The chemical problem at this site is its mixed character. A broad greasy surface, built from helices and strands, rewards close-fitting hydrophobic and aromatic side chains, yet charged groups interrupt it, and a binder has to satisfy or at least tolerate them. The target is a CRP-like cAMP-binding protein from Hoyosella, and the sequence shown may be only one domain of it. The binder is a nanobody, numbered sequentially along the chain shown. Every structure and every outcome described here is computed; nothing was measured.

Target sequence: MPLRPDDVDALAARIQARSYDFAERIFTGGEASAGVWIVKSGRVELTVGSGKRRVVVQILRGGDVDGDVQHFLGHPMPYSAHALGDATLLFLGVRDFEDLLSRHPTVARRWLQTVAQRVATSQDRIIGLLGCGMVEQVARMLIDEAVDGVVELPQKTLAAMLGVQRQSLNRVLKKFERAGFVRVRYSAVDILNMHGLAAAVTA

Starting nanobody: QVQLQESGGGLVQPGGSLRLSCAASGTSSDRYLQGWYRQAPGKERELVASILEDPFIFYAESVEGRFTISRDNVKNTLYLQMNSLKPEDTAMYYCRDANTNSWGQGTQVTVSS

Folding the sequences together gives this model.
Amino acid sequence: MPLRPDDVDALAARIQARSYDFAERIFTGGEASAGVWIVKSGRVELTVGSGKRRVVVQILRGGDVDGDVQHFLGHPMPYSAHALGDATLLFLGVRDFEDLLSRHPTVARRWLQTVAQRVATSQDRIIGLLGCGMVEQVARMLIDEAVDGVVELPQKTLAAMLGVQRQSLNRVLKKFERAGFVRVRYSAVDILNMHGLAAAVTA
Amino acid sequence: QVQLQESGGGLVQPGGSLRLSCAASGTSSDRYLQGWYRQAPGKERELVASILEDPFIFYAESVEGRFTISRDNVKNTLYLQMNSLKPEDTAMYYCRDANTNSWGQGTQVTVSS
């Protein structure tokens, strides 16, 4: 069933744009999913645990979606979400989301494809974490997270994404810097030689 | 207030391609639901494609698989790539920002031998 102009107007009226500042909480682990979140702009950090046992599950960026799987399964959110800087998210409540899917099977099919893609991406991340040495893991992360040749994340966050100590990450970053592959800056890593990093991934 | 300007229309043979652009100017803090509409002579204006964010991209059944909507947030420009054009696609094409209910002036697309 095709989307009509009235459906676009109804969707525009039901979507809520919400703005967040650095470190502001978006949702808390353990809560029921209230709806679907779509990152419009900025970055969102998904975390489990605290202190030295804190793990960064994922960094969400523009176009990324969350909350849908937990709603479909009736499961609480398995992680907390915080903004890493100024972020704008779009929110569609559970009732409006279900109404959209039930009225528009074509949208529902595309949604299923998006969930399948996220499963495949998660499997790749698991393979990288379980099947690769530290040097390769860091190289993969830098390539995957770079935007216009820059990874704008602090080393604490990068280490938490890999589940390693910060000093272990720093040793690899220094190795890549000496090789001329990257330049380490405050809260950022510039990629100077993408080919060199890619070679480390294929070792 | 948002001002929208379409471009890229023209005359093309059946099976050809065109790429429409819609440049936005002025300011609105949250522009997130945009679309392309068309109106053929003697017919009502119809939705062609709409974009919120992936996966919220919607197409009219008559254009699915042939047209692709996209957006460049840096350039503040909405695009419609139209492939495998048919005479039935002949219309005035308008871009719209549903959040502000803003419309462009339109650009003519004519598919004819």

In the starting model, the binder's CDR1 places Tyr32 against target Ile15, Lys40 and Leu90, and Leu33 against Val8, Leu11 and Ala12. CDR2 supplies Leu52, Pro55, Phe56 and Phe58, which cover much of the remaining greasy surface. Charge pairs frame this core: binder Glu53 with target Lys40, binder Glu64 with target Arg110, and binder Arg96 with target Asp9. Binder Arg71 sits close to Lys40, where like charges meet. This starting design is the first template.

## Candidate 1: Leu33Pro

The edit replaces a CDR1 leucine with proline. Predicted affinity falls, and the template stays as it was. In the template, Leu33 nestles among Val8, Leu11 and Ala12 of the target. For the proline version, the model offers no binding pose it can trust, so no new contacts can be read. Proline is smaller than leucine and probably covers this greasy patch less well.

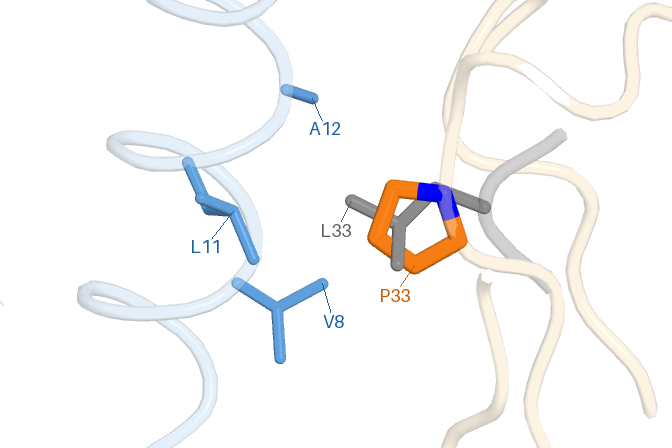
Leu33Pro laid onto the template's pose, with the old side chain in gray, the new one in orange and target residues Val8, Leu11 and Ala12 in blue. In every panel, a dashed line is a polar contact in that particular model; the description keeps to bonds found in a majority of the models.

## Candidate 2: Ser50Thr, Asp54Tyr, Phe56Pro and Phe58Tyr

These edits all fall in CDR2. Together they lower predicted affinity, and the template is kept. Phe56 had lain against target Ile38, Leu100 and Trp111, and Phe58 against Leu3, Leu11 and Val107. Ser50 and Asp54 had only slight contact, with Val8 and Gly63 respectively. No dependable pose emerges for the variant. Exchanging Phe56 for proline removes an aromatic ring from a greasy area, which may contribute, but the edits came as a group and none can be singled out.

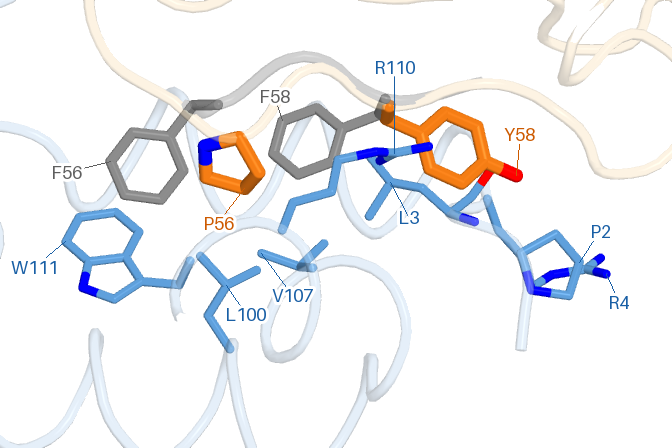
Phe58Tyr and Phe56Pro laid onto the template's pose, with target residues Pro2, Leu3, Arg4, Leu100, Val107, Arg110 and Trp111.

## Candidate 3: Phe56Tyr

This single CDR2 edit adds a hydroxyl to an aromatic ring. Predicted affinity falls, so Phe56 remains in the template. There the ring sits against target Ile38, Leu100 and Trp111, a largely nonpolar setting. The tyrosine version has no reliably placed interface to compare. The likeliest reason is that the added polar group is poorly suited to such greasy surroundings, even though the ring itself is retained.

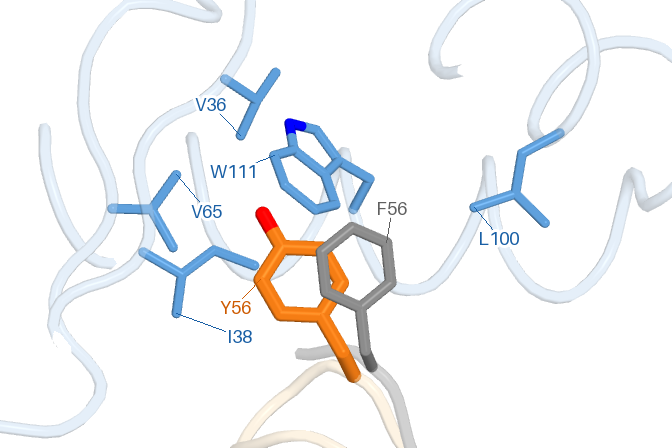
Phe56Tyr laid onto the template's pose, with target residues Val36, Ile38, Val65, Leu100 and Trp111.

## Candidate 4: Pro55Gly

Here a CDR2 proline becomes glycine. The result is a fall in predicted affinity, and the template carries on with Pro55. That proline touches target Trp111 and Thr114. Glycine has no side chain with which to replace the contact, a plausible cause of the loss. The model does not settle on a convincing pose for the variant.

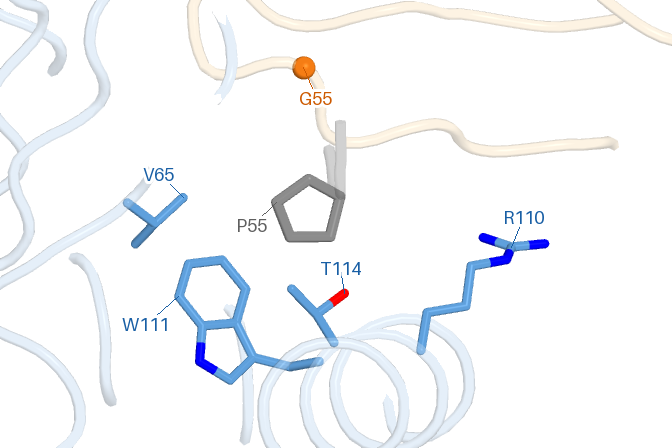
Pro55Gly laid onto the template's pose, with target residues Val65, Arg110, Trp111 and Thr114.

## Candidate 5: Leu33Val, Asp54Asn, Pro55Gly and Phe58Tyr

One edit is in CDR1 and the others are in CDR2. Predicted affinity falls for the set, leaving the template unchanged. Leu33 and Phe58 both meet target Leu11 in the template, while Pro55 meets Trp111 and Thr114, and Asp54 only grazes Gly63. How the new side chains would sit is left uncertain. Pro55Gly already lowered the prediction alone, so it may weigh on this set too; the effects of the other edits cannot be separated.

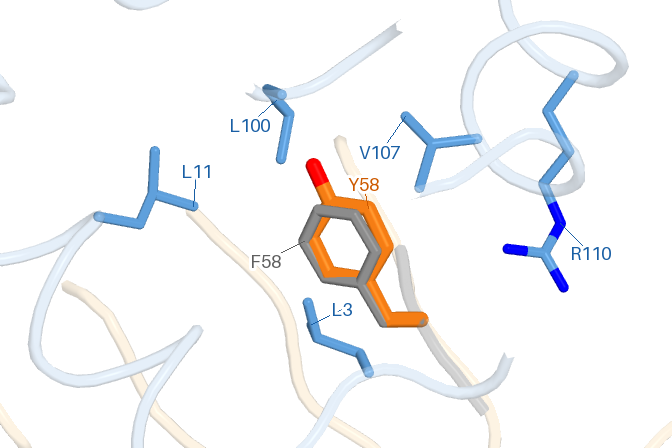
Phe58Tyr laid onto the template's pose, with target residues Leu3, Leu11, Leu100, Val107 and Arg110.

## Candidate 6: Arg31Gln

This CDR1 edit exchanges a positive side chain for a neutral polar one. Predicted affinity falls, and Arg31 stays. In the template, Arg31 makes only marginal contact with target Lys40, another positive residue. Removing the like charge might have been expected to help, yet it does not. The contacts do not explain the result, and the variant's pose is too uncertain to add a clue.

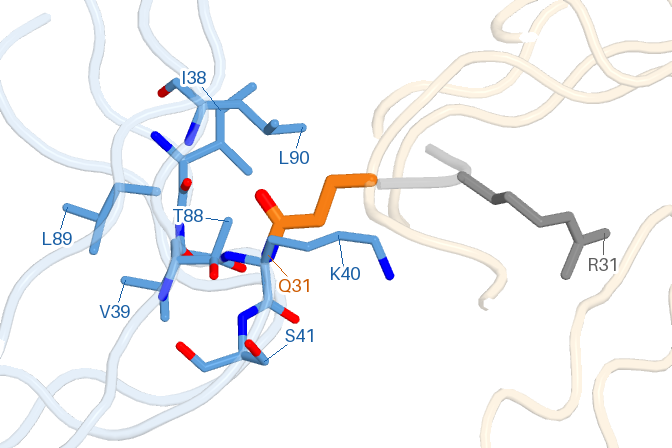
Arg31Gln laid onto the template's pose, with target residues Ile38, Val39, Lys40, Ser41, Thr88, Leu89 and Leu90.

## Candidate 7: Arg31Phe

The same CDR1 position now receives a large aromatic side chain. Predicted affinity falls once more, and the template keeps its arginine. The old contact is again the glancing one with target Lys40, and the modelled placement of the phenylalanine cannot be relied on. Neither a neutral polar group nor a greasy ring replaces Arg31 successfully in the predictions, but the slight contact does not reveal why arginine is preferred.

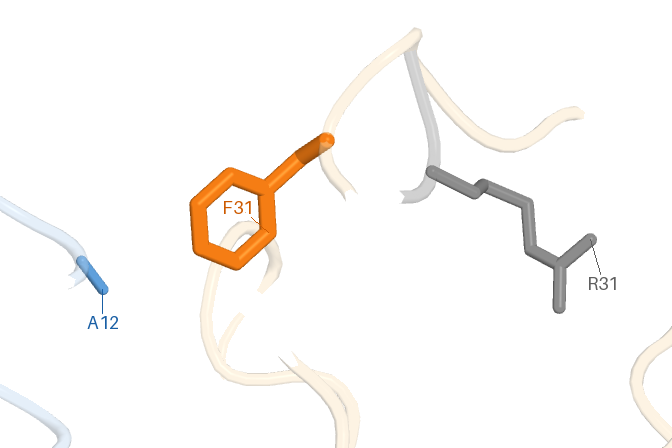
Arg31Phe, with target residue Ala12.

## Candidate 8: Tyr32Ile

A CDR1 tyrosine becomes isoleucine. Predicted affinity falls, and the template retains Tyr32. Its ring spans greasy Ile15 and Leu90 as well as the charged Lys40 of the target. Isoleucine is still hydrophobic but lacks both the aromatic ring and the hydroxyl, so greasiness alone is probably not enough here. No pose for the variant is secure enough to show what it touches instead.

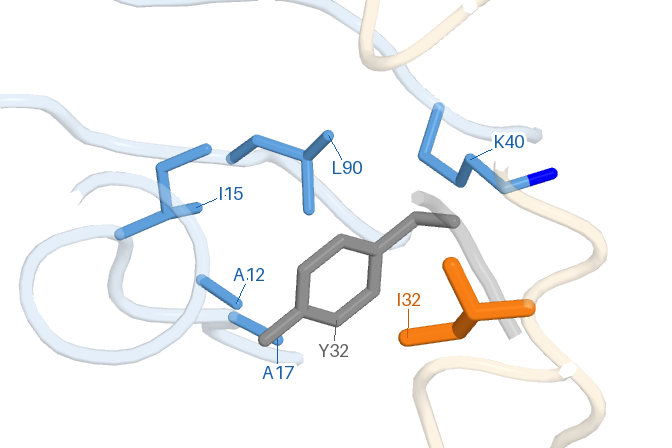
Tyr32Ile laid onto the template's pose, with target residues Ala12, Ile15, Ala17, Lys40 and Leu90.

## Candidate 9: Asp30Ser, Arg31Gly, Leu33Pro and Phe56Val

Three neighboring CDR1 positions change along with one in CDR2. Predicted affinity falls, and none of the edits is carried forward. Leu33 and Phe56 hold substantial greasy contacts in the template, the former with Val8, Leu11 and Ala12, the latter with Ile38, Leu100 and Trp111. Asp30 and Arg31 have only faint ones, with Ala17 and Lys40. The model cannot place this variant with confidence. Less hydrophobic coverage at 33 and 56 is a reasonable suspicion, though the grouping prevents a firm assignment.

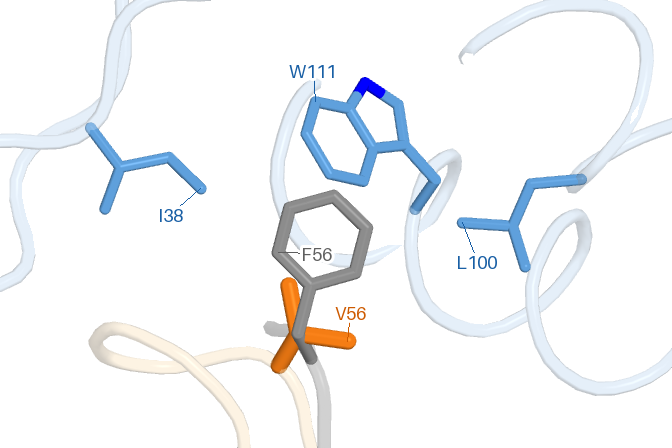
Phe56Val laid onto the template's pose, with target residues Ile38, Leu100 and Trp111.

## Candidate 10: Leu33Pro, Pro55Gly, Phe58Tyr and Arg96Lys

This set reaches from CDR1 through CDR2 to CDR3. Its predicted affinity falls below the template's, which is retained. Besides the greasy contacts at 33, 55 and 58, the template has a salt bridge between binder Arg96 and target Asp9. Lysine would preserve the positive charge, but the uncertain pose does not show whether the pairing survives. Leu33Pro and Pro55Gly each lowered the prediction alone, so the result is unsurprising, while Arg96Lys remains unjudged.

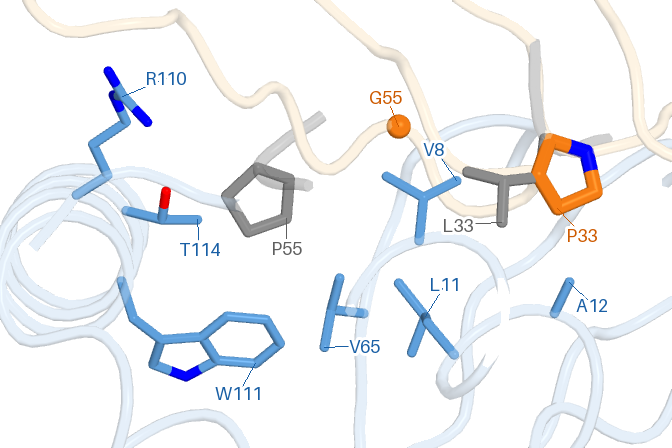
Leu33Pro and Pro55Gly laid onto the template's pose, with target residues Val8, Leu11, Ala12, Val65, Arg110, Trp111 and Thr114.

## Candidate 11: Leu52Tyr

A CDR2 leucine is enlarged to tyrosine. Predicted affinity falls, and the template still carries Leu52. This side chain lies against target Ile15 and Leu90, both hydrophobic. Tyrosine is bulkier and brings a polar hydroxyl, so it may fit this greasy contact less well. The model yields no firm pose with which to test that idea.

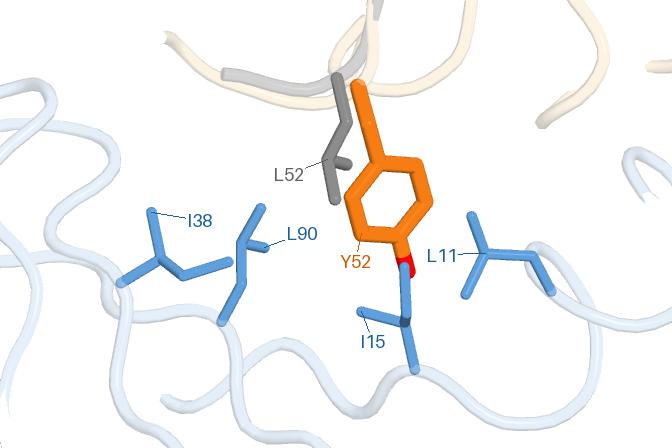
Leu52Tyr laid onto the template's pose, with target residues Leu11, Ile15, Ile38 and Leu90.

## Candidate 12: Phe58Pro

This CDR2 edit swaps phenylalanine for proline. Predicted affinity falls, and Phe58 stays in place. The template's ring covers target Leu3, Leu11 and Val107. Proline is smaller and not aromatic, so it probably leaves some of that surface uncovered. Its actual placement remains unresolved in the modelling.

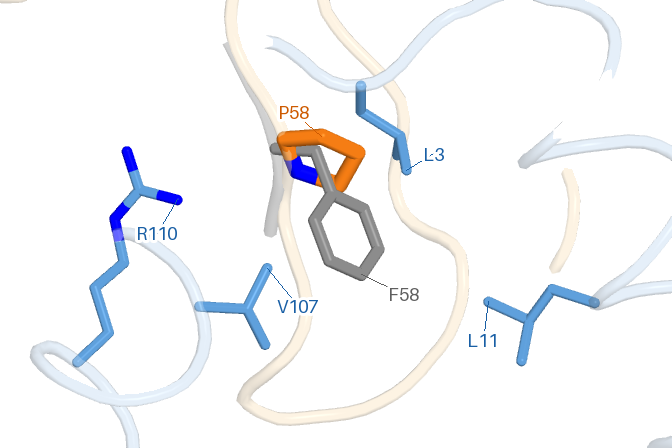
Phe58Pro laid onto the template's pose, with target residues Leu3, Leu11, Val107 and Arg110.

## Candidate 13: Tyr32Asp

CDR1 Tyr32 is now exchanged for a negatively charged residue. Predicted affinity falls, and the template keeps the tyrosine. Aspartate could in principle attract target Lys40, but Tyr32 also rests on Ile15 and Leu90. A small charged group is a poor substitute for a ring against those greasy residues, which likely outweighs any attraction. The variant has no trustworthy pose in which to look for a new charge pair.

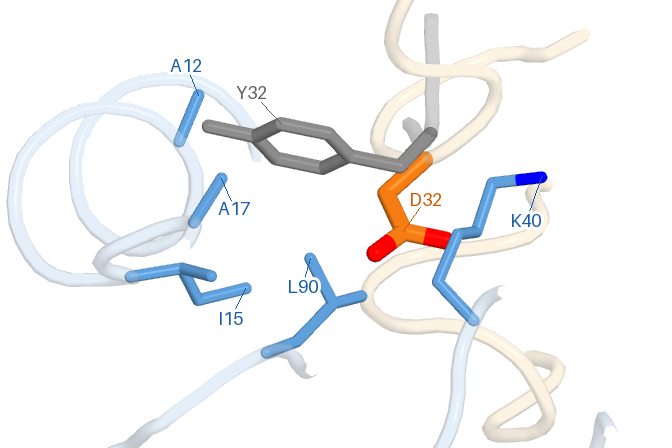
Tyr32Asp laid onto the template's pose, with target residues Ala12, Ile15, Ala17, Lys40 and Leu90.

## Candidate 14: Asp54Lys

This CDR2 edit reverses a charge, from negative to positive. Predicted affinity rises, and Lys54 enters the template. The contact itself hardly changes: both the old aspartate and the new lysine just reach target Gly63. The contacts therefore do not explain the gain. All that can be said is that the predictions favor lysine over aspartate at this lightly engaged position.

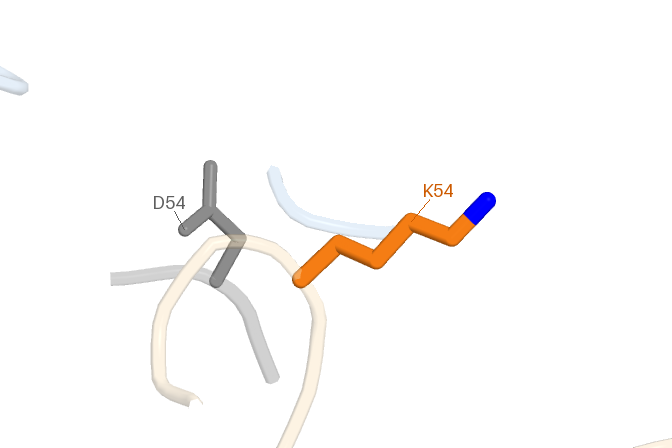
Asp54Lys, with no target residue close enough to be drawn.

## Candidate 15: Phe58Tyr

On the template that now carries Lys54, CDR2 Phe58 becomes tyrosine. Predicted affinity rises sharply, and Tyr58 is carried forward. The phenylalanine had rested on target Leu3, Val107 and Arg110. The tyrosine keeps Leu3, settles against Pro2 and Thr106, and its side chain hydrogen-bonds to the backbone of Leu3. That added polar contact, made while the aromatic ring is retained, probably accounts for much of the gain. Here the edit stands alone, unlike its earlier appearances in mixed sets.

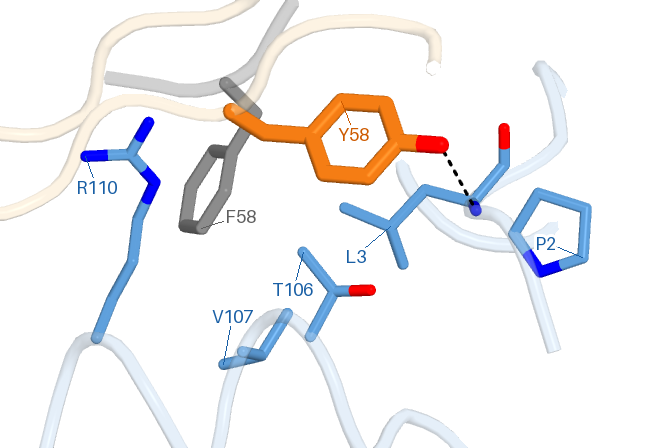
Phe58Tyr, with target residues Pro2, Leu3, Thr106, Val107 and Arg110.

## Candidate 16: Ser29Asp, Glu53His, Pro55Ala and Tyr59Phe

One CDR1 edit joins three in CDR2. Predicted affinity rises, and the whole set enters the template. Position 29, previously without steady contact, now hydrogen-bonds to target Lys40 through its own backbone. Glu53 had touched Ile38 and Lys40; the side chain of His53 stays against Lys40 and hydrogen-bonds to that residue's backbone. Ala55 lies against Ile38 and Gly63, where Pro55 had only light contact with Gly63 and Thr114. Phe59 gains contact with Arg110.

Unedited residues shift as well. Phe56 gives up Ile38 and Val65 for Val107 and Arg110, Tyr58 reaches Val107, and Leu52 loses Leu90. The new polar contacts around Lys40 may help, but the gain belongs to the set, not to any one edit.

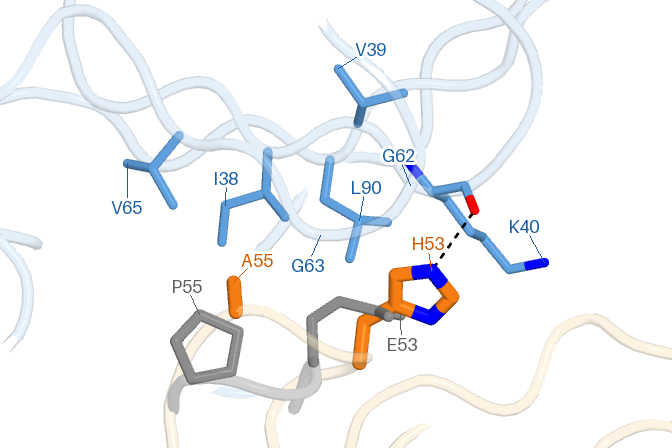
Glu53His and Pro55Ala, with target residues Ile38, Val39, Lys40, Gly62, Gly63, Val65 and Leu90.

## Candidate 17: Tyr32Phe, Leu33Trp, Leu52Asn and Ala55Ile

Two CDR1 edits combine with two in CDR2. Predicted affinity falls steeply, and the template remains that of candidate 16. There, Tyr32 covers Ile15, Lys40 and Leu90; Leu33 covers Val8, Leu11 and Ala12; Leu52 meets Ile15 and Ile38; and Ala55 meets Ile38 and Gly63. The variant's interface cannot be modelled with confidence. Polar asparagine in place of Leu52 seems ill suited to the isoleucines, but the separate contributions are unknown.

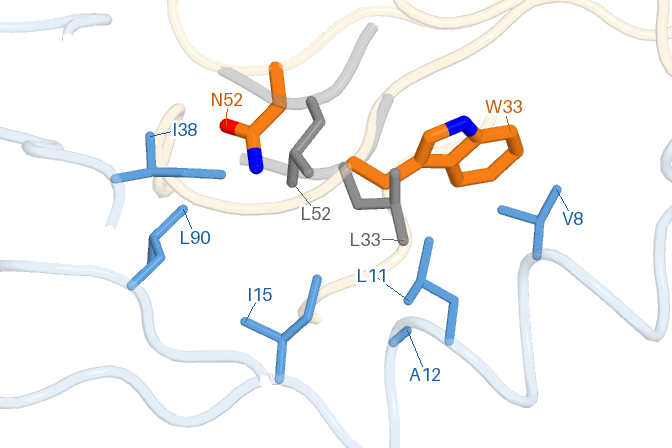
Leu33Trp and Leu52Asn laid onto the template's pose, with target residues Val8, Leu11, Ala12, Ile15, Ile38 and Leu90.

## Candidate 18: Tyr32Phe, His53Gly, Ala55Gly and Asn99Gln

The edits touch all three CDRs. Predicted affinity falls by a large margin, and the template is again unchanged. His53 had supplied a side-chain hydrogen bond to the backbone of target Lys40, and Ala55 had rested on Ile38 and Gly63. Glycine has no side chain to maintain either interaction, a likely part of the loss. Asn99 had only slight contact with Ala12. The new pose is unreliable, and the share due to each edit stays open.

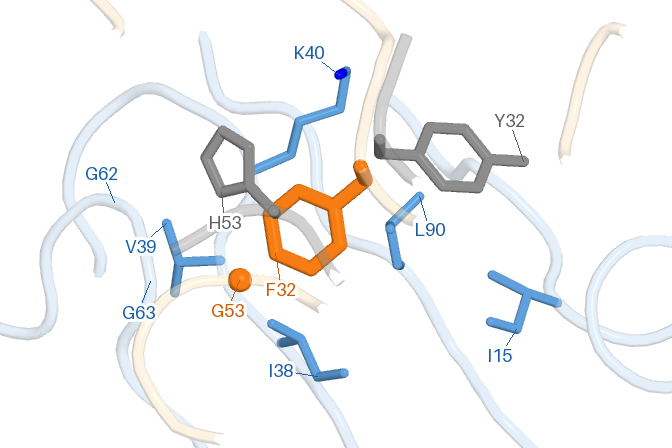
Tyr32Phe and His53Gly, with target residues Ile15, Ile38, Val39, Lys40, Gly62, Gly63 and Leu90.

## What this target wants from a binder

The best design overall is candidate 16, which also carries Lys54 and Tyr58 from the two candidates before it. Its predicted affinity is far above that of the starting nanobody, and its interface is modelled with confidence.

Final nanobody: QVQLQESGGGLVQPGGSLRLSCAASGTSDDRYLQGWYRQAPGKERELVASILHKAFIYFAESVEGRFTISRDNVKNTLYLQMNSLKPEDTAMYYCRDANTNSWGQGTQVTVSS

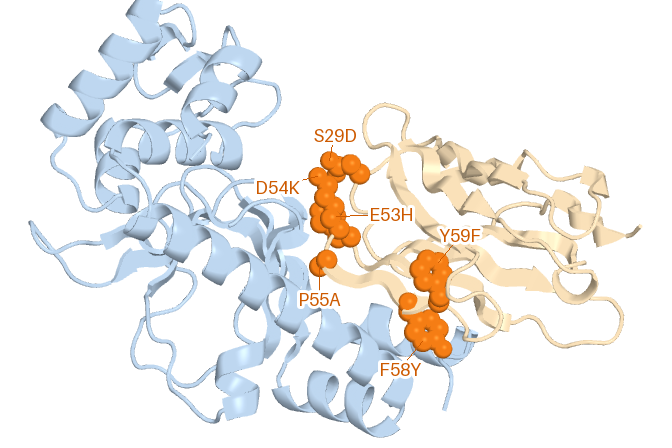
The whole final complex, with the target in pale blue, the binder in pale orange and the side chains that differ from the start as orange spheres.

The predictions favor a hydrophobic and aromatic core with polar groups placed selectively. In CDR1, Tyr32 is best kept: isoleucine and aspartate each lower predicted affinity alone, while phenylalanine appears only in losing sets. Leu33 suits the patch formed by Val8, Leu11 and Ala12; proline fails alone, and valine and tryptophan do no better in company. Arg31 also merits keeping, although its contacts do not say why.

In CDR2, position 52 favors leucine over tyrosine, with asparagine tested only in a losing set. Position 56 favors phenylalanine, and even tyrosine lowers the prediction. Position 58 is different: tyrosine brings a large predicted gain on the Lys54 template, where it can hydrogen-bond to the backbone of Leu3, whereas proline is unfavorable. An aromatic hydroxyl is thus useful at one position and unwelcome at a near neighbor.

Around target Lys40, His53 and the backbone of Asp29 offer polar contacts, and Ala55 sits nearby against Ile38 and Gly63. These arrived together with Phe59, so their individual value is unproven. Glycine at 55 is best avoided: it loses alone in place of proline and again, in company, in place of alanine. Lys54 is favored over aspartate for reasons the contacts do not show.

At the edges, the salt bridges from Arg96 to target Asp9 and from Glu64 to target Arg110 are sensible to preserve, though neither was tested in isolation. The main things to avoid are shrinking the greasy side chains at the core and adding polarity there without a partner on the target.